The binder, a nanobody, covers a surface of a bacterial DUF3224 domain-containing protein made mostly of β-strands, with adjoining loops at its edge. Every structure and every change in binding here is predicted, not measured.

Target sequence: MATGKQVGEFSLKATSITLTPGPGGSVLVQGNFEGTSAAFGAILRTATFVSVGAKSGTFSVCAAAYLENGDTLTGNGQGTFESIGRHKWRLQELIDISDGRTFAVEGEIDLAARSWTGKIFERN

Starting nanobody: QVQLVESGGGVVQPGRSLRLSCAASGSINSLAVIGWYRQAPGKQRELVASILTVLRKTNYADSVKGRFTISRDNSKNTMYLQMNSLKPEDTAVYYCYAMKYSSGYGIPAPRIDYWGQGTQVTVSS

Folding the sequences together gives this model.
Amino acid sequence: MATGKQVGEFSLKATSITLTPGPGGSVLVQGNFEGTSAAFGAILRTATFVSVGAKSGTFSVCAAAYLENGDTLTGNGQGTFESIGRHKWRLQELIDISDGRTFAVEGEIDLAARSWTGKIFERN
Amino acid sequence: QVQLVESGGGVVQPGRSLRLSCAASGSINSLAVIGWYRQAPGKQRELVASILTVLRKTNYADSVKGRFTISRDNSKNTMYLQMNSLKPEDTAVYYCYAMKYSSGYGIPAPRIDYWGQGTQVTVSS
Repeated sequence: MATGKQVGEFSLKATSITLTPGPGGSVLVQGNFEGTSAAFGAILRTATFVSVGAKSGTFSVCAAAYLENGDTLTGNGQGTFESIGRHKWRLQELIDISDGRTFAVEGEIDLAARSWTGKIFERN
Repeated sequence: QVQLVESGGGVVQPGRSLRLSCAASGSINSLAVIGWYRQAPGKQRELVASILTVLRKTNYADSVKGRFTISRDNSKNTMYLQMNSLKPEDTAVYYCYAMKYSSGYGIPAPRIDYWGQGTQVTVSS
């Protein structure tokens, strides 16, 4: 899905997970994640994950980046996830940033590590 | 609020085709998921087909792959399920489904689900 040059990356850990019953015996999953990016400083993400089918789904994310120069950026995005086995998921995302830019993000969640890592690409 | 109304169900013989339609009262461009579920007598409701709209990924239940096709027409706010080579096992009530993330202030993106009333499809001689 990436369409431009890489402008950053991030490495996050889950700080909390909330599970809520959903329709048809499904479970709504919301996670809070925090970590860092060399390009974007400290990063916070809250995401809602919704499974659709056996191995895939969609998610929504609200993000903030606190840059070393003191600037703050916020973002709202949506994307898809798919299982790549062993409780790992590949994620693809489009996110709109408070400064008017839109990025594509390619990532992976690893449940055992409670990690969300990602690469951030330009999107024009 | 999105309202979903299905049409196109009926009784058909095995091997025939039907096309289901689902008209939405609001724009389907804002929905994160659109799709079709079905429920046969005595069974739980199951996913038949879906579109994950952000990246246009389609999903199909294994039992319908190659026979059913989901599509949408954004200009008419309508989604479709083309059902070919129908089998008695496809007999069920088919429900149009949509989901969106709320853009409400405070809680990031709580989900909102919408269901149609269902349309009966019966495949029998």

Numbering runs sequentially along each chain rather than by an antibody scheme. The binder's CDR2 lies over target V52, Q78 and T80, while its CDR3 reaches across target T46, T48, V50 and T58 to S60. All edits are to the binder, and each candidate is compared with its parent, the best design up to that point.

With V54S+L55I+A109V+D113N in place, predicted binding falls. In the parent, V54 rests against target Q78 and L55 against target M1, T80 and Q92, while CDR3 residues A109 and D113 only graze the surface. Serine and isoleucine may fit the CDR2 contacts less well, but no reliable pose emerges, and the four effects cannot be separated.

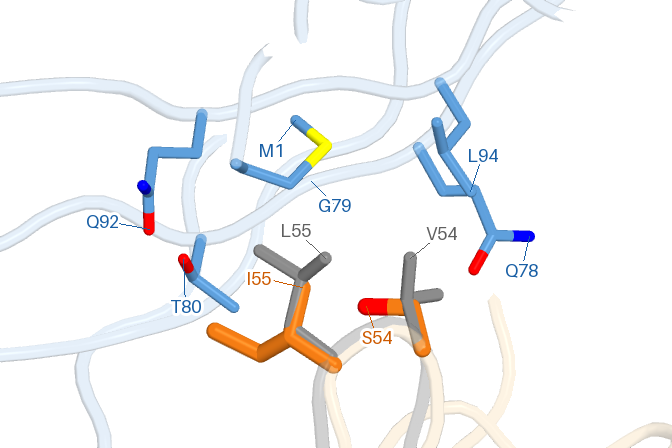
L55I and V54S laid onto the parent's pose near target M1, Q78, T80 and Q92, with old side chains gray, new ones orange and target residues blue. Throughout, dashed lines are the polar contacts of just the one model drawn; the text counts only contacts that most of the models share.

The computed annotation for Y101S+A109S is affinity-reducing. The parent's Y101 spreads over target T48, V50, T58, F59, S60 and Q78, and hydrogen-bonds to the backbone of T58 and F59. Serine is too small to cover that area, a plausible cause, although A109 also changes and the candidate cannot be placed with confidence.

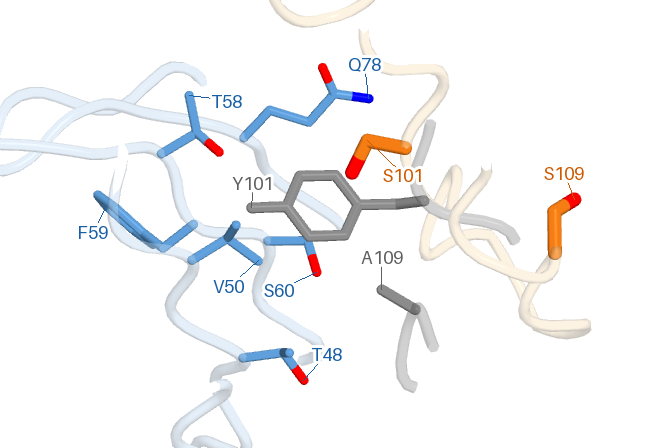
Y101S and A109S beside target T48, V50, T58, F59, S60 and Q78.

With L52A+Y101D+I107F+D113P in place, the modelled binder appears to underperform the parent by a wide margin. The edits shorten L52, which lies on target V52, G57 and T80, and swap the Y101 ring for a small charged group. I107 and D113 had only marginal contacts. Lost packing is a reasonable suspect, though there is no dependable pose to confirm it.

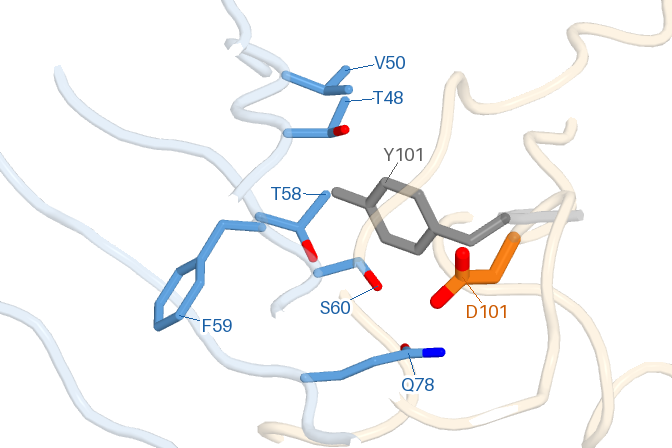
Y101D laid onto the parent's pose near target T48, V50, T58 and S60.

The binder with P110E is predicted to outbind the parent, and the edit is carried forward. Neither residue at this CDR3 position holds a steady contact with the target. However, the neighboring A109 gains a backbone hydrogen bond to target T48, and binder L55 now reaches target L94. Removing proline's backbone constraint may let the loop settle differently.

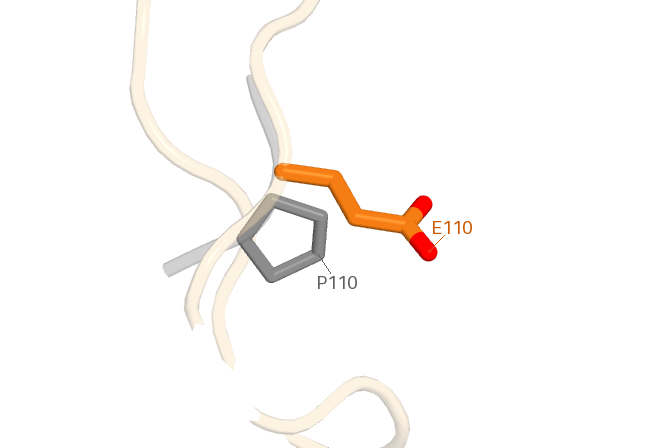
P110E, with no target residue close enough to be drawn.

With I107G in place, predicted binding rises, making this candidate the parent. Neither isoleucine nor glycine makes lasting contact here, so the contacts do not explain the gain. Glycine might ease a turn in CDR3.

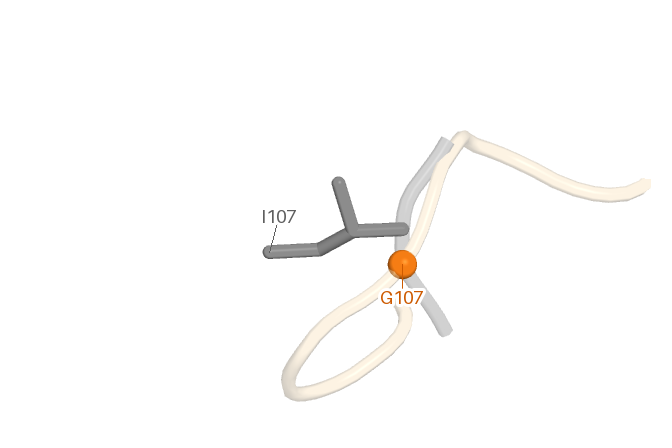
I107G, with no target residue near enough to show.

The computed annotation for Y101W is affinity-reducing. Tryptophan covers the same six target residues as tyrosine, without the hydrogen bonds to the target backbone. Binder M99 gains contact with target T58, but A109 loses a backbone hydrogen bond to target Q30 and R111 leaves target L28. The larger ring may unsettle the rest of CDR3 in this parent.

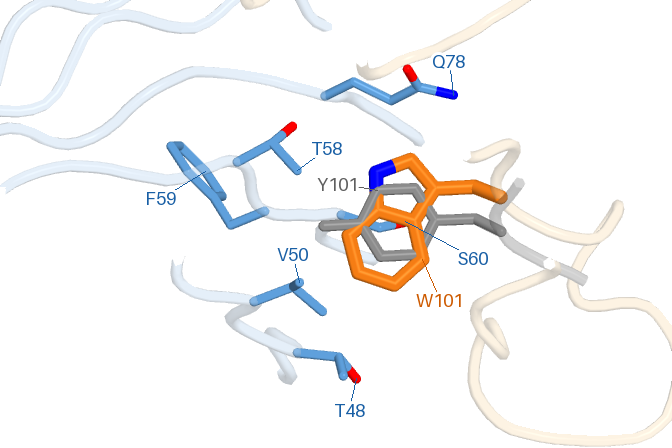
Y101W against target T48, V50, T58, F59, S60 and Q78.

With Y101N in place, the binder is predicted to fall far short of the parent. Asparagine only brushes target T58, F59, S60 and Q78, and no longer reaches T48 or V50. CDR2 loosens too: L52 loses target V52, and K57 loses hydrogen bonds to target T80 and Q92. A broad ring at 101 seems to help seat both loops.

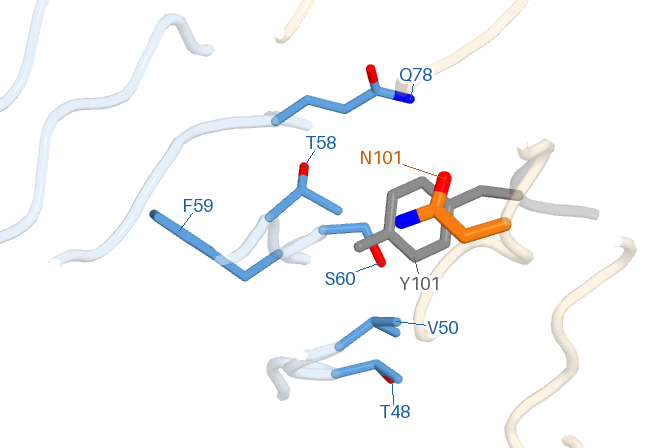
Y101N near target T58, F59, S60 and Q78.

The binder with Y101F roughly matches the parent in predicted binding, and tyrosine stays. Phenylalanine keeps the packing on target T48, V50 and T58 to S60, while giving up Q78 and the backbone hydrogen bonds. This suggests that the ring matters more than the hydroxyl.

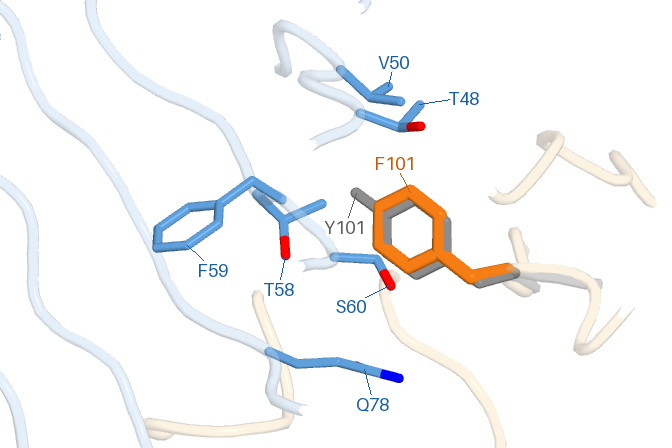
Y101F over target T48, V50, T58, F59 and S60.

With Y101H in place, predicted binding falls sharply, and no trustworthy pose remains. Histidine is aromatic, but smaller and more polar than phenylalanine. The target's valine and threonine methyl groups probably need a larger nonpolar face.

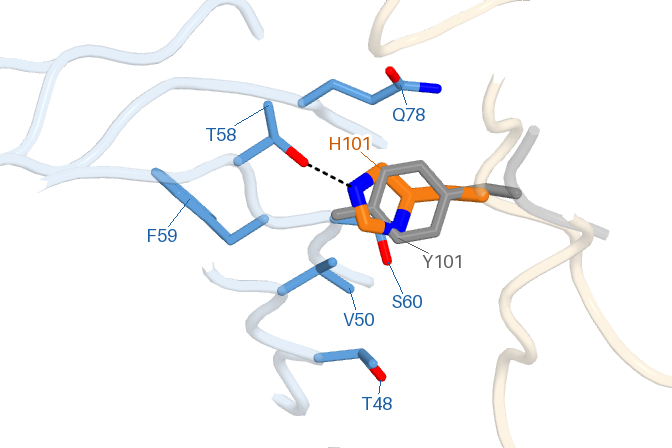
Y101H with target T48, V50, T58, F59, S60 and Q78.

The computed annotation for S50A+L52I+T53I+Y101W is affinity-enhancing, and all four edits pass to the new parent. I52 keeps leucine's contacts with target V52, G57 and T80 and adds T58. A50 still only grazes target V52, I53 has no steady contact, and W101 covers the same patch as tyrosine. Binder N59 gains a hydrogen bond to the target V52 backbone, while K57 loses those to T80 and Q92. Since Y101W alone was unfavorable, the CDR2 edits may accommodate it or outweigh its cost; no single one can be credited.

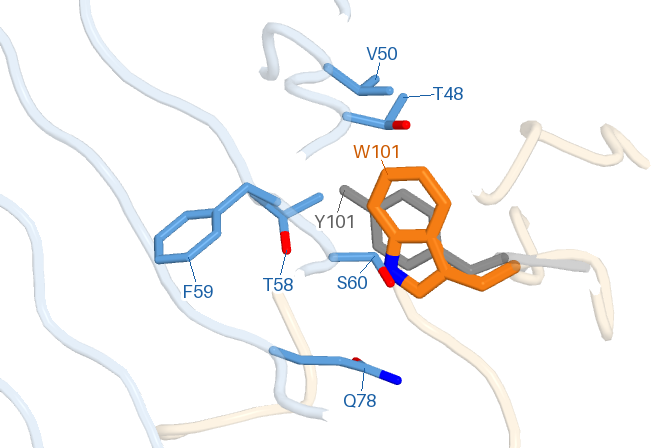
Y101W, one of this candidate's edits, over target T48, V50, T58, F59, S60 and Q78.

With V54L+N59L in place, the modelled binder appears to underperform the parent badly. Position 54 shifts from target Q78 and G79 to L94. L59 touches target V52, but cannot make asparagine's hydrogen bonds to the V52 backbone and S56. Either change in CDR2 could contribute.

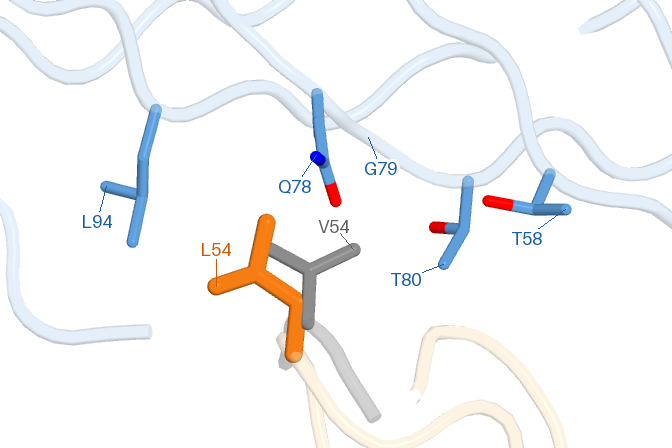
V54L among target T58, Q78, G79, T80 and L94.

The binder with R111P+D113S is expected to outbind the parent, and replaces it. P111 keeps arginine's packing on target L28 and V50 but lets go of P23, and S113 loses aspartate's faint touch on that same proline. A compact nonpolar ring plausibly suits L28 and V50 and may stiffen CDR3, though the two edits are not tested apart.

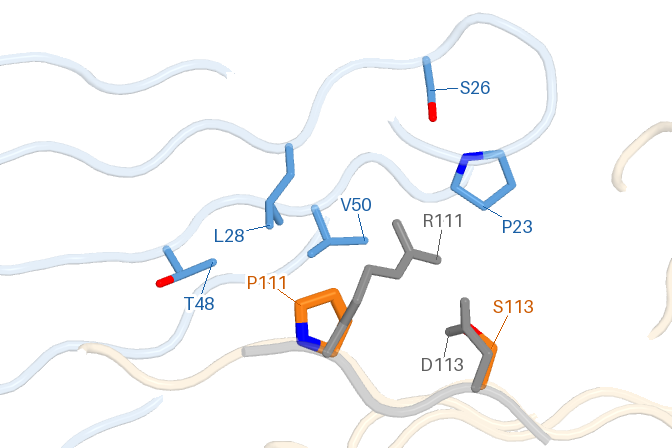
R111P and D113S near target P23, L28 and V50.

With W101S in place, predicted binding drops steeply and the model finds no convincing pose. Tryptophan spans the target from T48 and V50 to S60 and Q78, which serine cannot do. This lone edit supports the view that a large ring here anchors the interface.

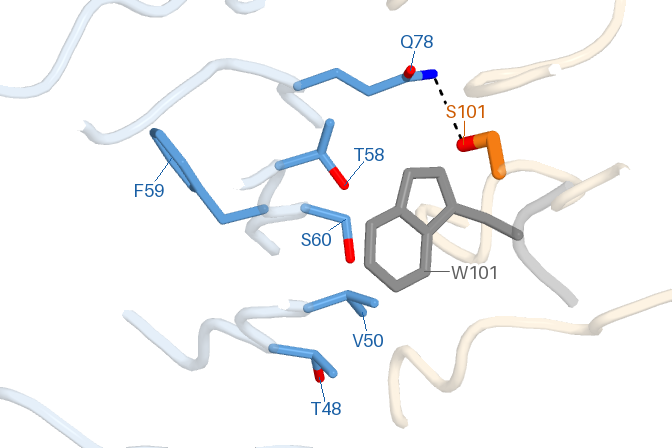
W101S beside target T48, V50, T58, F59, S60 and Q78.

The computed annotation for V54F+P111M is strongly affinity-reducing. F54 adds target M1 and E93 to valine's Q78, G79 and L94, and both M111 and binder Y97 reach target P23. Yet L55 loses target L94, and A109 loses its backbone hydrogen bond to target T48. The bulkier side chains may gain their contacts by displacing their neighbors.

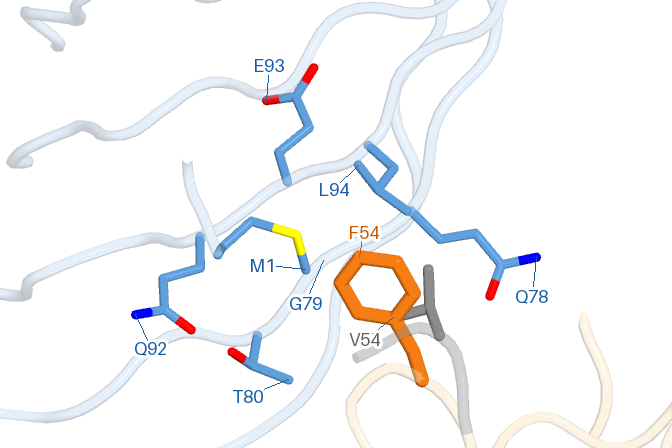
V54F among target M1, Q78, G79, E93 and L94.

With V54L alone in place, the binder is predicted to underperform the parent. Leucine retains target Q78 and L94 but loses G79. Compact, β-branched valine seems to sit closer to the strand at this glycine, which fits the poorer showing of every candidate that replaces it.

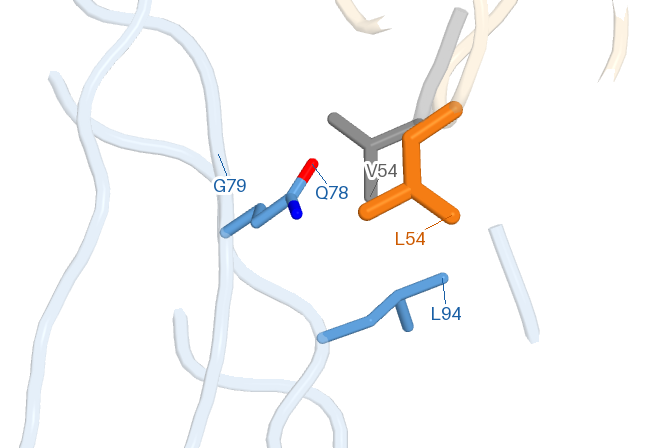
V54L next to target Q78, G79 and L94.

The binder with N59Y about matches the parent in predicted binding, so asparagine is retained. Tyrosine trades the hydrogen bonds to the target V52 backbone and S56 for packing on the same two residues. The two ways of engaging this spot appear to be worth about the same.

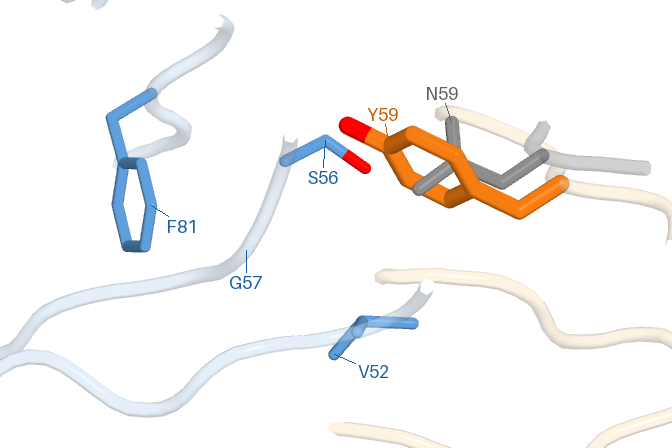
N59Y beside target V52, S56 and G57.

With I52F+L55M in place, predicted binding stays level, and the parent stands. F52 meets the same target residues as isoleucine, and M55 adds target G79 and E93 to leucine's contacts. Binder M99 gains target T58 and W101 hydrogen-bonds to target Q78, while V54 loses G79. Together these larger or longer hydrophobic residues seem to be tolerated, without a net benefit.

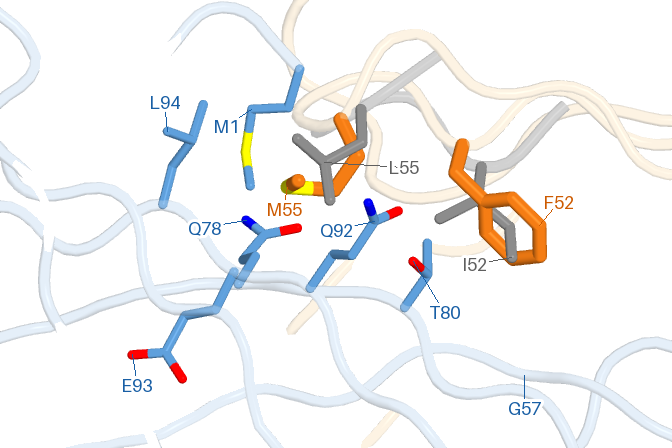
L55M and I52F near target M1, G57, T80, Q92, E93 and L94.

The best design overall carries S50A+L52I+T53I+Y101W+I107G+P110E+R111P+D113S. It is predicted to bind far better than the starting nanobody, with a confidently modelled interface.

Final sequence: QVQLVESGGGVVQPGRSLRLSCAASGSINSLAVIGWYRQAPGKQRELVAAIIIVLRKTNYADSVKGRFTISRDNSKNTMYLQMNSLKPEDTAVYYCYAMKWSSGYGGPAEPISYWGQGTQVTVSS

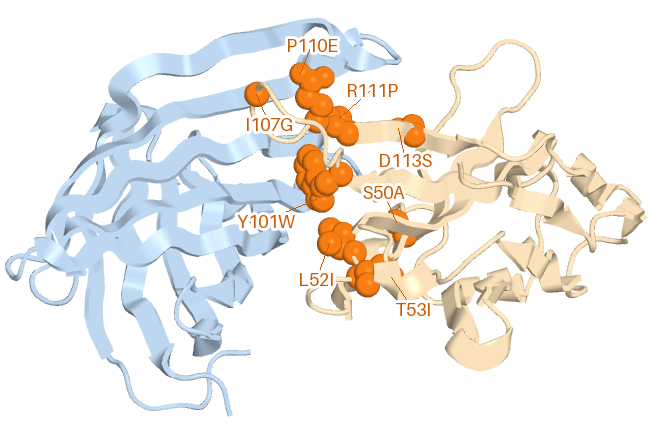
The final complex, with the target pale blue, the binder pale orange and side chains that differ from the start as orange spheres.

Against this target, the predictions favor above all a large aromatic residue at binder position 101, lying across target T48, V50, T58 to S60 and Q78. Tyrosine and phenylalanine perform alike, and tryptophan is favored only in company with CDR2 edits. The rest of CDR3 does best with glycine at 107, glutamate at 110, and proline at 111 paired with serine at 113. In that arrangement P111 meets target L28 and V50, and the A109 backbone bonds to target T48.

In CDR2, the predictions favor hydrophobic side chains at 52 and 55 on either side of target T80, and valine at 54 against target Q78, G79 and L94. Position 59 accepts asparagine or tyrosine beside target V52 and S56. The untested K57 salt bridge to target E82 persists in the final model, as do the contacts of binder V33 and L47 with target V52. They argue against small or polar replacements at 101, histidine included, against extra bulk at 54, and against taking added contacts as proof of a better fit.